# Minibinder swaps against a GNAT family acetyltransferase

Target, an acetyltransferase (GNAT) family protein from Azospirillaceae: MMTPVTFTTPQQQTITLRPAADPGDVDRVVQLGNQIHQDHQEHPDVFHSRFTLFPQGLWLAEREDGRLLGYAVSHPLALNASVPLDVVLTGPLARDVLYIHDVATDPAARGLGLGERLLDRLIAVAKAEGIGQLALTALDGLAPYWARFGFVETDVPALRAKLASYGPGAAYMLRAL

Starting binder: MIEIDKEELEKLREKYPEEAEKFGTLSKTYRVLAKYFKELFPDSGLVLIRYDKKKKVFILSKA

Predicted starting complex, target first:
């Protein structure tokens, strides 16, 4: 659906950002995600369910030698809804926002701006889908990181107890497009 | 919110054999649980399924 985007590193390596094409791509994302997030392991069906529901929301960042360097996972969702980690989704998705489940990069790929580049792909997905906002739940005090990319902490009274259950520093954040 | 233990899950697998036999990336367990939840709550929309290792149950809820 979305056209792949490429760029060249200072070391003359080509990196391609593209949507996942099949379940094998999802398996590669699961493997990298659990390697990066060792304290927040997720069942493979968490990723596969999101790919099944919204395949155009799952993106890979690959180096030309085949190494996966990063990924993004997103799907539509109702406004003012937050989904915990390690939860499998089934059934239809409301389309109020494009909800970002994860954006992750291999530490070996630091300094390439992959997080921002992956976010740019998700912005393009939201626009192609006619969705005017991005949403996410920032965990572990990461709201300042996302604020640099235009996300704004948004107090939703109905989410307060749910966010508190995620641990200190959890925040629901929105970005208008 | 509905909690389903292992014994209940096995009974549900027998009740929904088509879901238990479907091919795909989503595991047979989650397909069976989703079918069960939708029959109980047909207007639920998005269904959330997680496993609680401490209680040894699946927890089903709507978003």
């Amino acid at each position: 659906m979305m056209t792949p985007v490429t760029f060249t590193t200072p070391q003359q390596q080509t990196i391609t950002l593209r949507p996942a094409a099949d379940p094998g791509d999802v398996d590669r994302v699961v493997q990298l995600g659990n390697q990066i997030h060792q304290d927040h392991q997720e069942h493979p069906d968490v990723f596969h369910s999101r790919f099944t529901l919204f395949p155009q929301g799952l993106w890979l960042a690959e180096r030309e030698d085949g190494r996966l360097l990063g990924y993004a996972v997103s799907h539509p969702l109702a406004l003012n809804a937050s989904v915990p980690l390690d939860v499998v989704l089934t059934g239809p998705l409301a389309r109020d926002v494009l909800y970002i489940h994860d954006v992750a990069t291999d530490p070996a790929a630091r300094g390439l701006g992959l997080g921002e580049r992956l976010l740019d792909r998700l912005i393009a997905v939201a626009k192609a889908e006619g969705i005017g906002q991005l949403a996410l739940t920032a965990l572990d005090g990461l709201a300042p990181y996302w604020a640099r990319f235009g996300f704004v902490e948004t107090d939703v009274p109905a989410l307060r107890a749910k966010l508190a259950s995620y641990g200190p520093g959890a925040a629901y954040m929105l970005r208008a497009l | 919110m509905i909690e389903i233990d292992k014994e209940e899950l096995e009974k549900l697998r027998e009740k929904y054999p088509e879901e238990a036999e479907k091919f795909g990336t989503l595991s047979k367990t989650y397909r069976v649980l989703a079918k069960y939840f939708k029959e109980l709550f047909p207007d639920s929309g998005l269904v959330l399924i997680r496993y609680d290792k401490k209680k040894k149950v699946f927890i089903l809820s709507k978003a």

All structures were computed rather than measured, so every effect on binding is a prediction too.

(1) The first mutant combined p.Leu26Asp and p.Leu46Lys in the binder's loops. Leu26 had touched target Asp45 and Ser49, and Leu46 target Leu89 and Leu93. Together, the swaps were predicted to impair binding severely, leaving the starting binder as the current lead. No reliable pose emerged. Charge probably suited one or both leucine sites poorly.

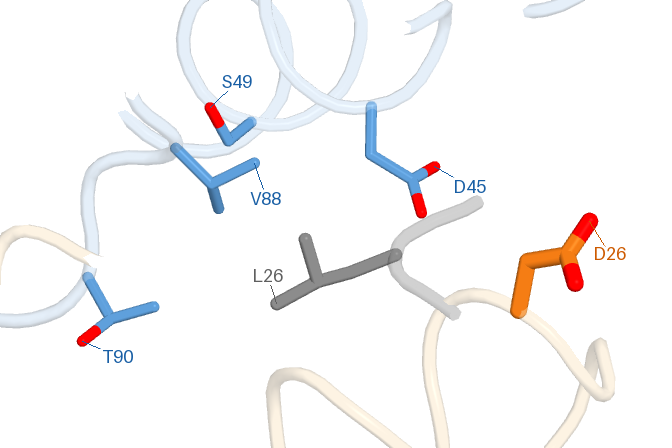
p.Leu26Asp overlaid on the earlier pose near target Asp45 and Ser49, with the old side chain gray, the new one orange and target residues blue. Dashes in these pictures mark polar contacts in a single prediction; the text counts only contacts that most of the models share.

(2) In helix 3, p.Tyr30Leu replaced a ring lying against target Asp45 and Val88. This form was predicted to grip far less tightly and was dropped. It could not be placed with confidence; leucine may lack the reach and polar tip that suit tyrosine to this mixed surface.

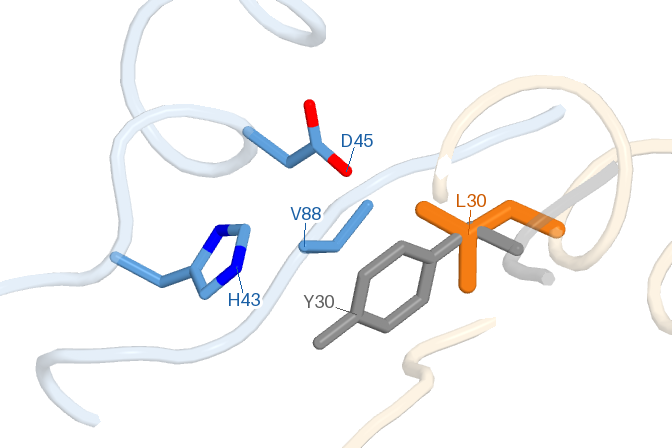
p.Tyr30Leu with target His43, Asp45 and Val88.

(3) Also in helix 3, p.Arg31Tyr changed a residue without steady target contact. The mutant was modelled on par with the current lead and was not kept. Tyr31 made no lasting contact either, and hydrogen bonds gained and lost elsewhere apparently made little net difference.

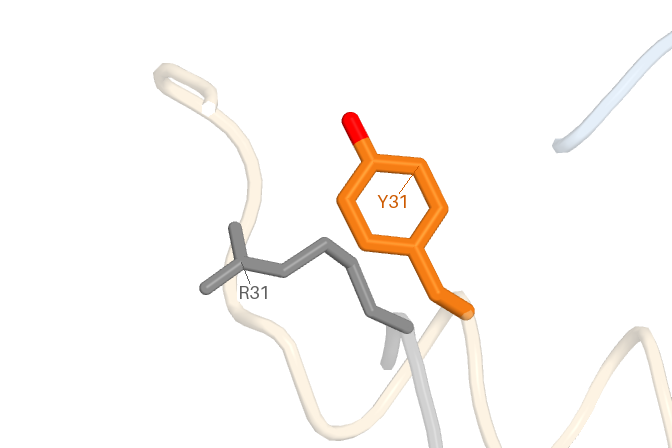
p.Arg31Tyr, with no target residue close enough to draw.

(4) The swap p.Leu26Arg replaced the loop leucine touching target Asp45 and Ser49. It seemed to hurt predicted binding badly and was discarded. No dependable pose formed, suggesting that a positive charge near target Asp45 could not substitute for leucine's fit.

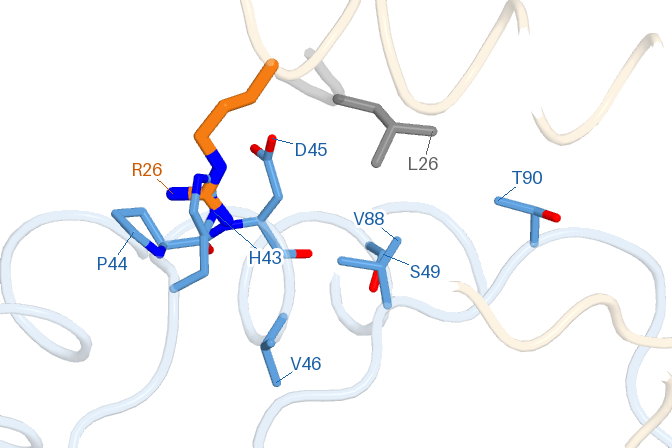
p.Leu26Arg overlaid on the earlier pose near target Asp45, Ser49 and Val88.

(5) This mutant paired p.Thr25Glu with p.Leu48Gln. Binder loop residue Thr25 had touched target Pro23 and His48 and hydrogen-bonded to Thr52; binder Leu48, in strand 2, had met target Val87 and Leu89. The pair greatly impaired computed binding and was dropped. The pose was uncertain, and either the added charge or the lost hydrophobic surface could have been responsible.

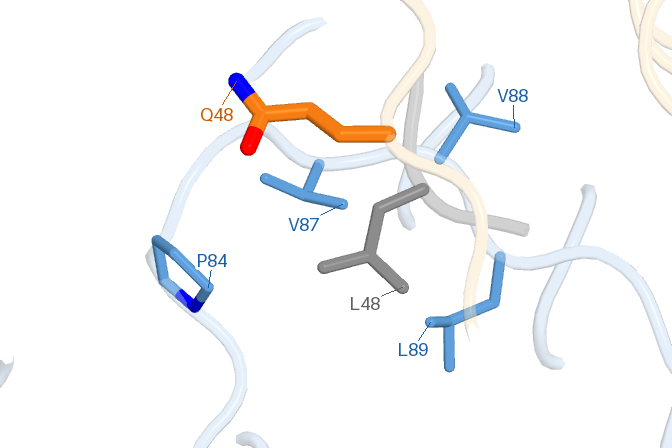
p.Leu48Gln with target Pro84, Val87 and Leu89.

(6) At the binder's C-terminus, p.Ala63Leu enlarged a residue with no steady target contact. This form was predicted to grip more tightly and became the current lead. Leu63 reached target Leu77 and Ala81, probably burying a hydrophobic patch that alanine was too short to cover.

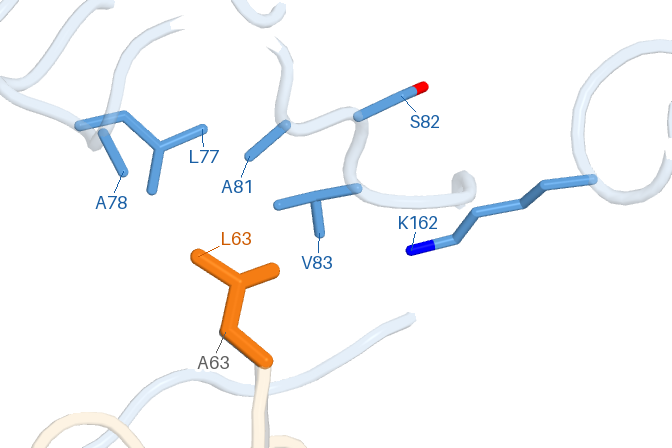
p.Ala63Leu with target Leu77, Ala81 and Val83.

(7) With Leu63 in place, p.Leu26Arg again replaced the leucine beside target Asp45 and Ser49. The mutant was predicted to perform far worse than the current lead, which stood. Again no reliable pose emerged, so the new terminal contact apparently could not compensate.

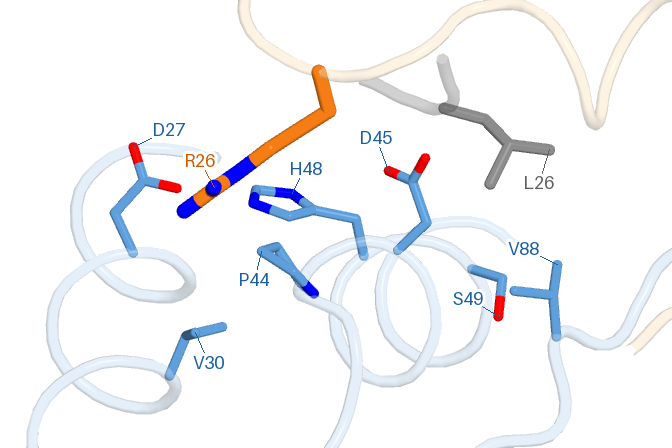
p.Leu26Arg overlaid on the earlier pose near target Asp45, His48 and Ser49.

(8) Next came p.Leu26Phe and p.Leu63Val. Leu26 had touched target Asp45 and Ser49, and Leu63 target Leu77 and Ala81. The pair seemed to hurt modelled binding and was set aside. Phe26 kept both partners, but Val63 reached only Ala81, and binder Ser27 lost its hydrogen bonding to target Asp45. The shorter valine, the bulkier ring or both may have been the cause.

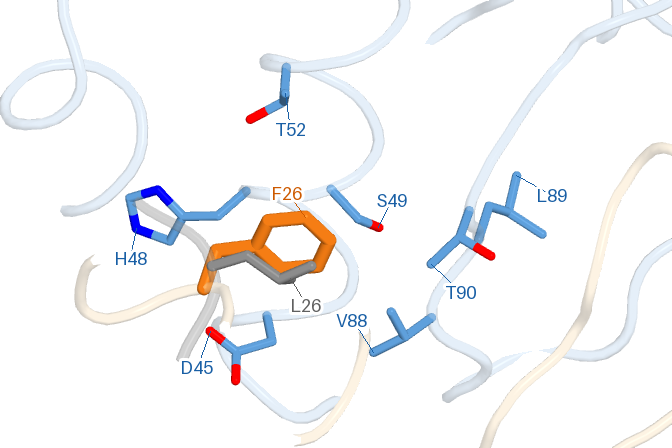
p.Leu26Phe with target Asp45, His48 and Ser49.

(9) On its own, p.Leu48Gln changed the strand residue resting on target Val87 and Leu89. It impaired predicted binding and was not kept. Gln48 retained Val87 but lost Leu89, probably because a polar amide covers hydrophobic side chains poorly. New contacts from binder Leu46 and Leu63 did not make up the loss.

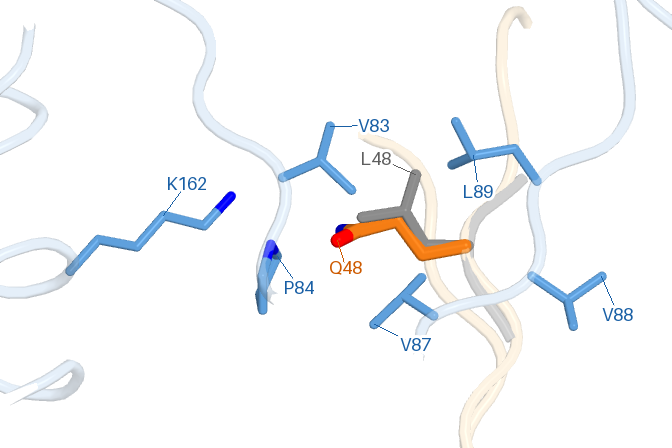
p.Leu48Gln with target Val83, Val87 and Leu89.

(10) This mutant joined p.Lys38Ser and p.Leu48Ser. Lys38, in helix 3, had grazed target Pro92, while Leu48 covered target Val87 and Leu89. This form was predicted to grip far less tightly and was dropped. Ser38 had no steady partner, Ser48 kept only Val87, and binder Leu63 left target Leu77 and Ala81. Lost hydrophobic packing was a likely cause, though neither swap was isolated.

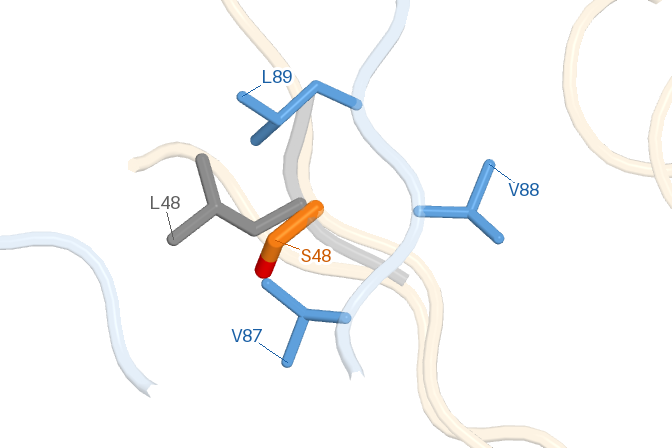
p.Leu48Ser with target Val87, Val88 and Leu89.

(11) In strand 2, p.Arg50Lys replaced an arginine lying against target Val87. Predicted performance matched the current lead, which stayed. Lys50 kept that contact, suggesting that either side chain's hydrocarbon stem could serve.

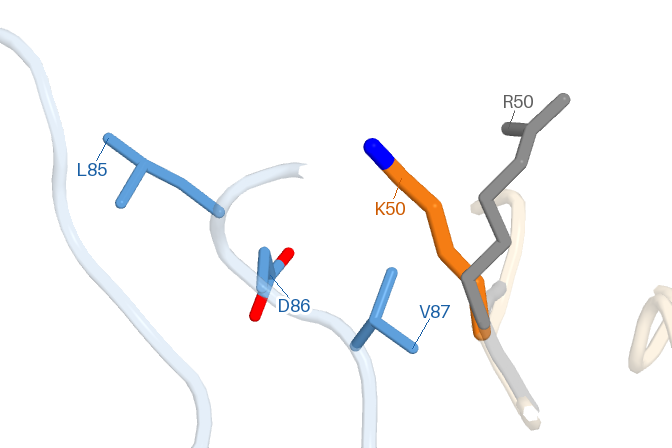
p.Arg50Lys with target Leu85, Asp86 and Val87.

(12) Helix 3 received p.Thr29Ile and p.Lys38Arg. Thr29 had no steady partner, and Lys38 only brushed target Pro92. The pair seemed neutral for computed binding and was not carried forward. Ile29 stayed free, while Arg38 hydrogen-bonded to the backbone of target Thr90. Target Asp45 gained a hydrogen bond from binder Tyr30 but lost binder Leu26 and Ser27, so the changes may have cancelled.

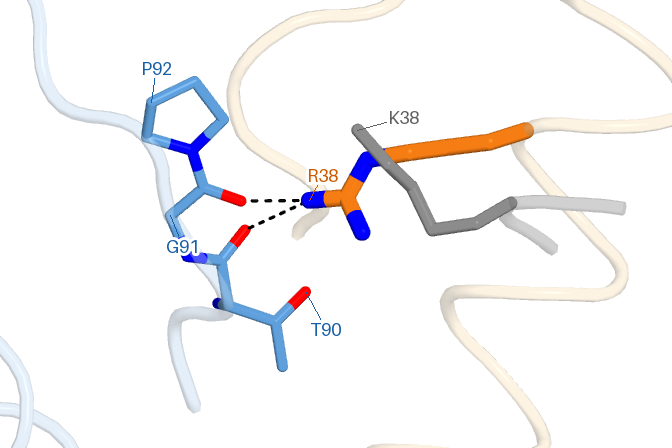
p.Lys38Arg with target Thr90, Gly91 and Pro92.

(13) The swaps p.Lys28Ala and p.Arg31Tyr replaced helix 3 residues lacking steady target contact. Together they improved predicted binding, and both entered the current lead. Ala28 stayed free and Tyr31 just grazed target Thr52. Binder Tyr30 and Lys38 gained hydrogen bonds to target Asp45 and the Gly91 backbone, while binder Thr25 and Ser27 lost theirs. The same gains had appeared without benefit in mutant 3, so the contacts did not explain the result, and p.Lys28Ala had not been tested alone.

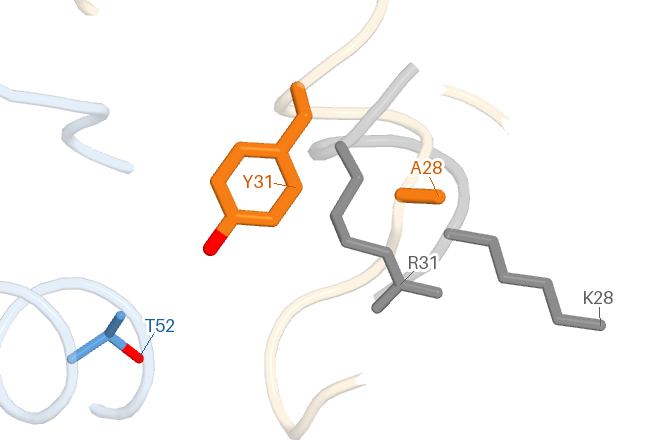
p.Arg31Tyr and p.Lys28Ala with target Thr52.

(14) The loop swap p.Ser27Met replaced a serine that by now had no steady target contact. This form was predicted to grip far less tightly and was discarded. Met27 reached target Ser49, but binder Leu26 lost target Asp45 and Ser49, and binder Thr25 lost target Pro23. The longer side chain probably displaced its neighbours.

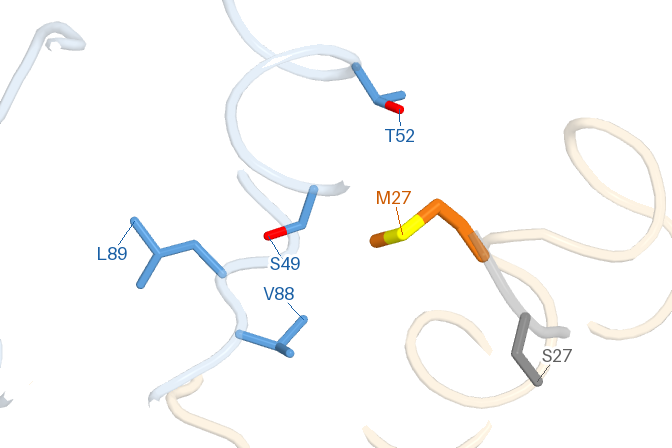
p.Ser27Met with target Ser49, Thr52 and Val88.

(15) In helix 3, p.Thr29Lys changed a threonine with no lasting target contact. The mutant was predicted to outperform the current lead and replaced it. Lys29 only skimmed target Asp45, while binder Thr25 gained a hydrogen bond to target His48. Attraction between lysine and aspartate may have helped settle the nearby loop.

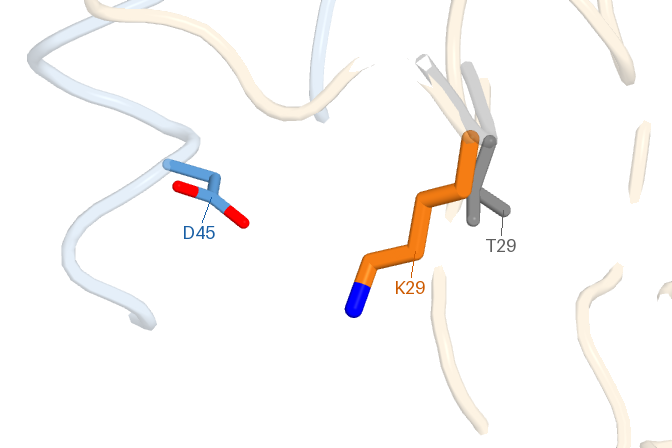
p.Thr29Lys with target Asp45.

(16) On this background, p.Leu26Arg replaced a leucine touching target Asp45, His48 and Ser49. It seemed to hurt modelled binding severely and was dropped. Arg26 touched His48, and both it and binder Lys29 formed salt bridges with Asp45, but binder Thr25 lost target Pro23 and its hydrogen bond to His48. Charge pairing apparently could not repay the disturbed loop fit.

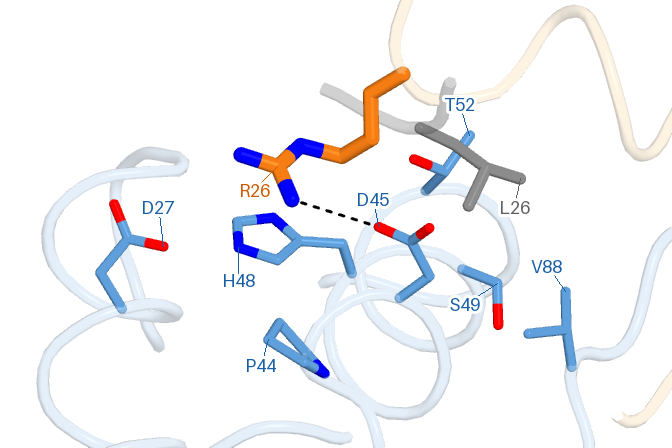
p.Leu26Arg with target Asp45, His48 and Ser49.

(17) The swap p.Leu46Phe enlarged a loop residue nestled against target Leu89, Gly91 and Leu93. It greatly impaired predicted binding and was not kept. No trustworthy pose emerged; the rigid ring, although hydrophobic, may have been too large for the site.

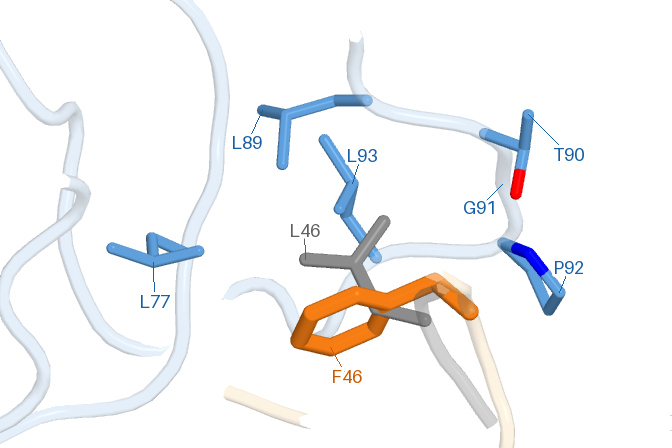
p.Leu46Phe with target Leu89, Gly91 and Leu93.

(18) The swap p.Leu26Ala shortened the side chain meeting target Asp45, His48 and Ser49. This form was predicted to grip far less tightly and was dropped. Ala26 made no steady contact, and binder Thr25 again lost target Pro23 and its bond to His48. Leucine's bulk probably helped anchor the whole loop.

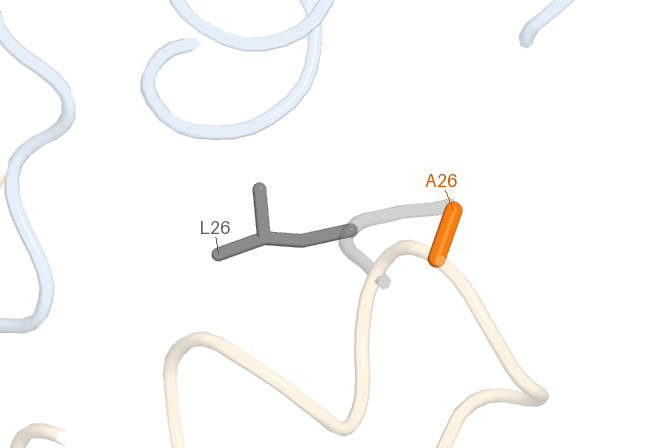
p.Leu26Ala, with the old binder overlaid on the new pose and no target residue close enough to draw.

The best design was mutant 15, carrying p.Lys28Ala, p.Thr29Lys, p.Arg31Tyr and p.Ala63Leu. It was predicted to bind far better than the start, with a confidently modelled interface.

Final binder: MIEIDKEELEKLREKYPEEAEKFGTLSAKYYVLAKYFKELFPDSGLVLIRYDKKKKVFILSKL

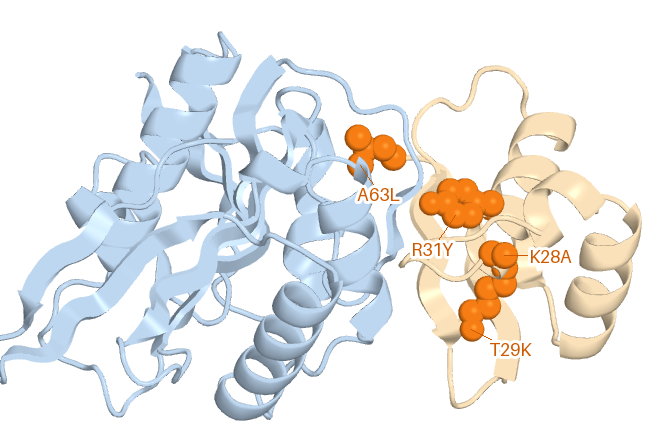
The final complex, with the target pale blue, the binder pale orange and side chains that differ from the start as orange spheres.

The predictions favored a binder that paired its strand with the target's, through backbone hydrogen bonds from binder Val47 and Ile49 to target Thr90 and Val88. Around that pairing they favored leucines at binder positions 46 and 48, covering target Val87, Leu89 and Leu93, and another at 63, reaching target Leu77 and Ala81. Binder position 50 accepted arginine or lysine.

Near target Asp45, His48 and Ser49, they favored binder Leu26 and Tyr30, supported by Thr25, a small Ser27 and a positive Lys29, with Ala28 and Tyr31 helping as a pair. They argued against charging or shrinking binder position 26, putting methionine at 27, removing the ring at 30, adding a ring at 46 or making 48 polar. A new contact, even a salt bridge, was not favored when it came at the cost of the existing packing of binder Thr25 and Leu26.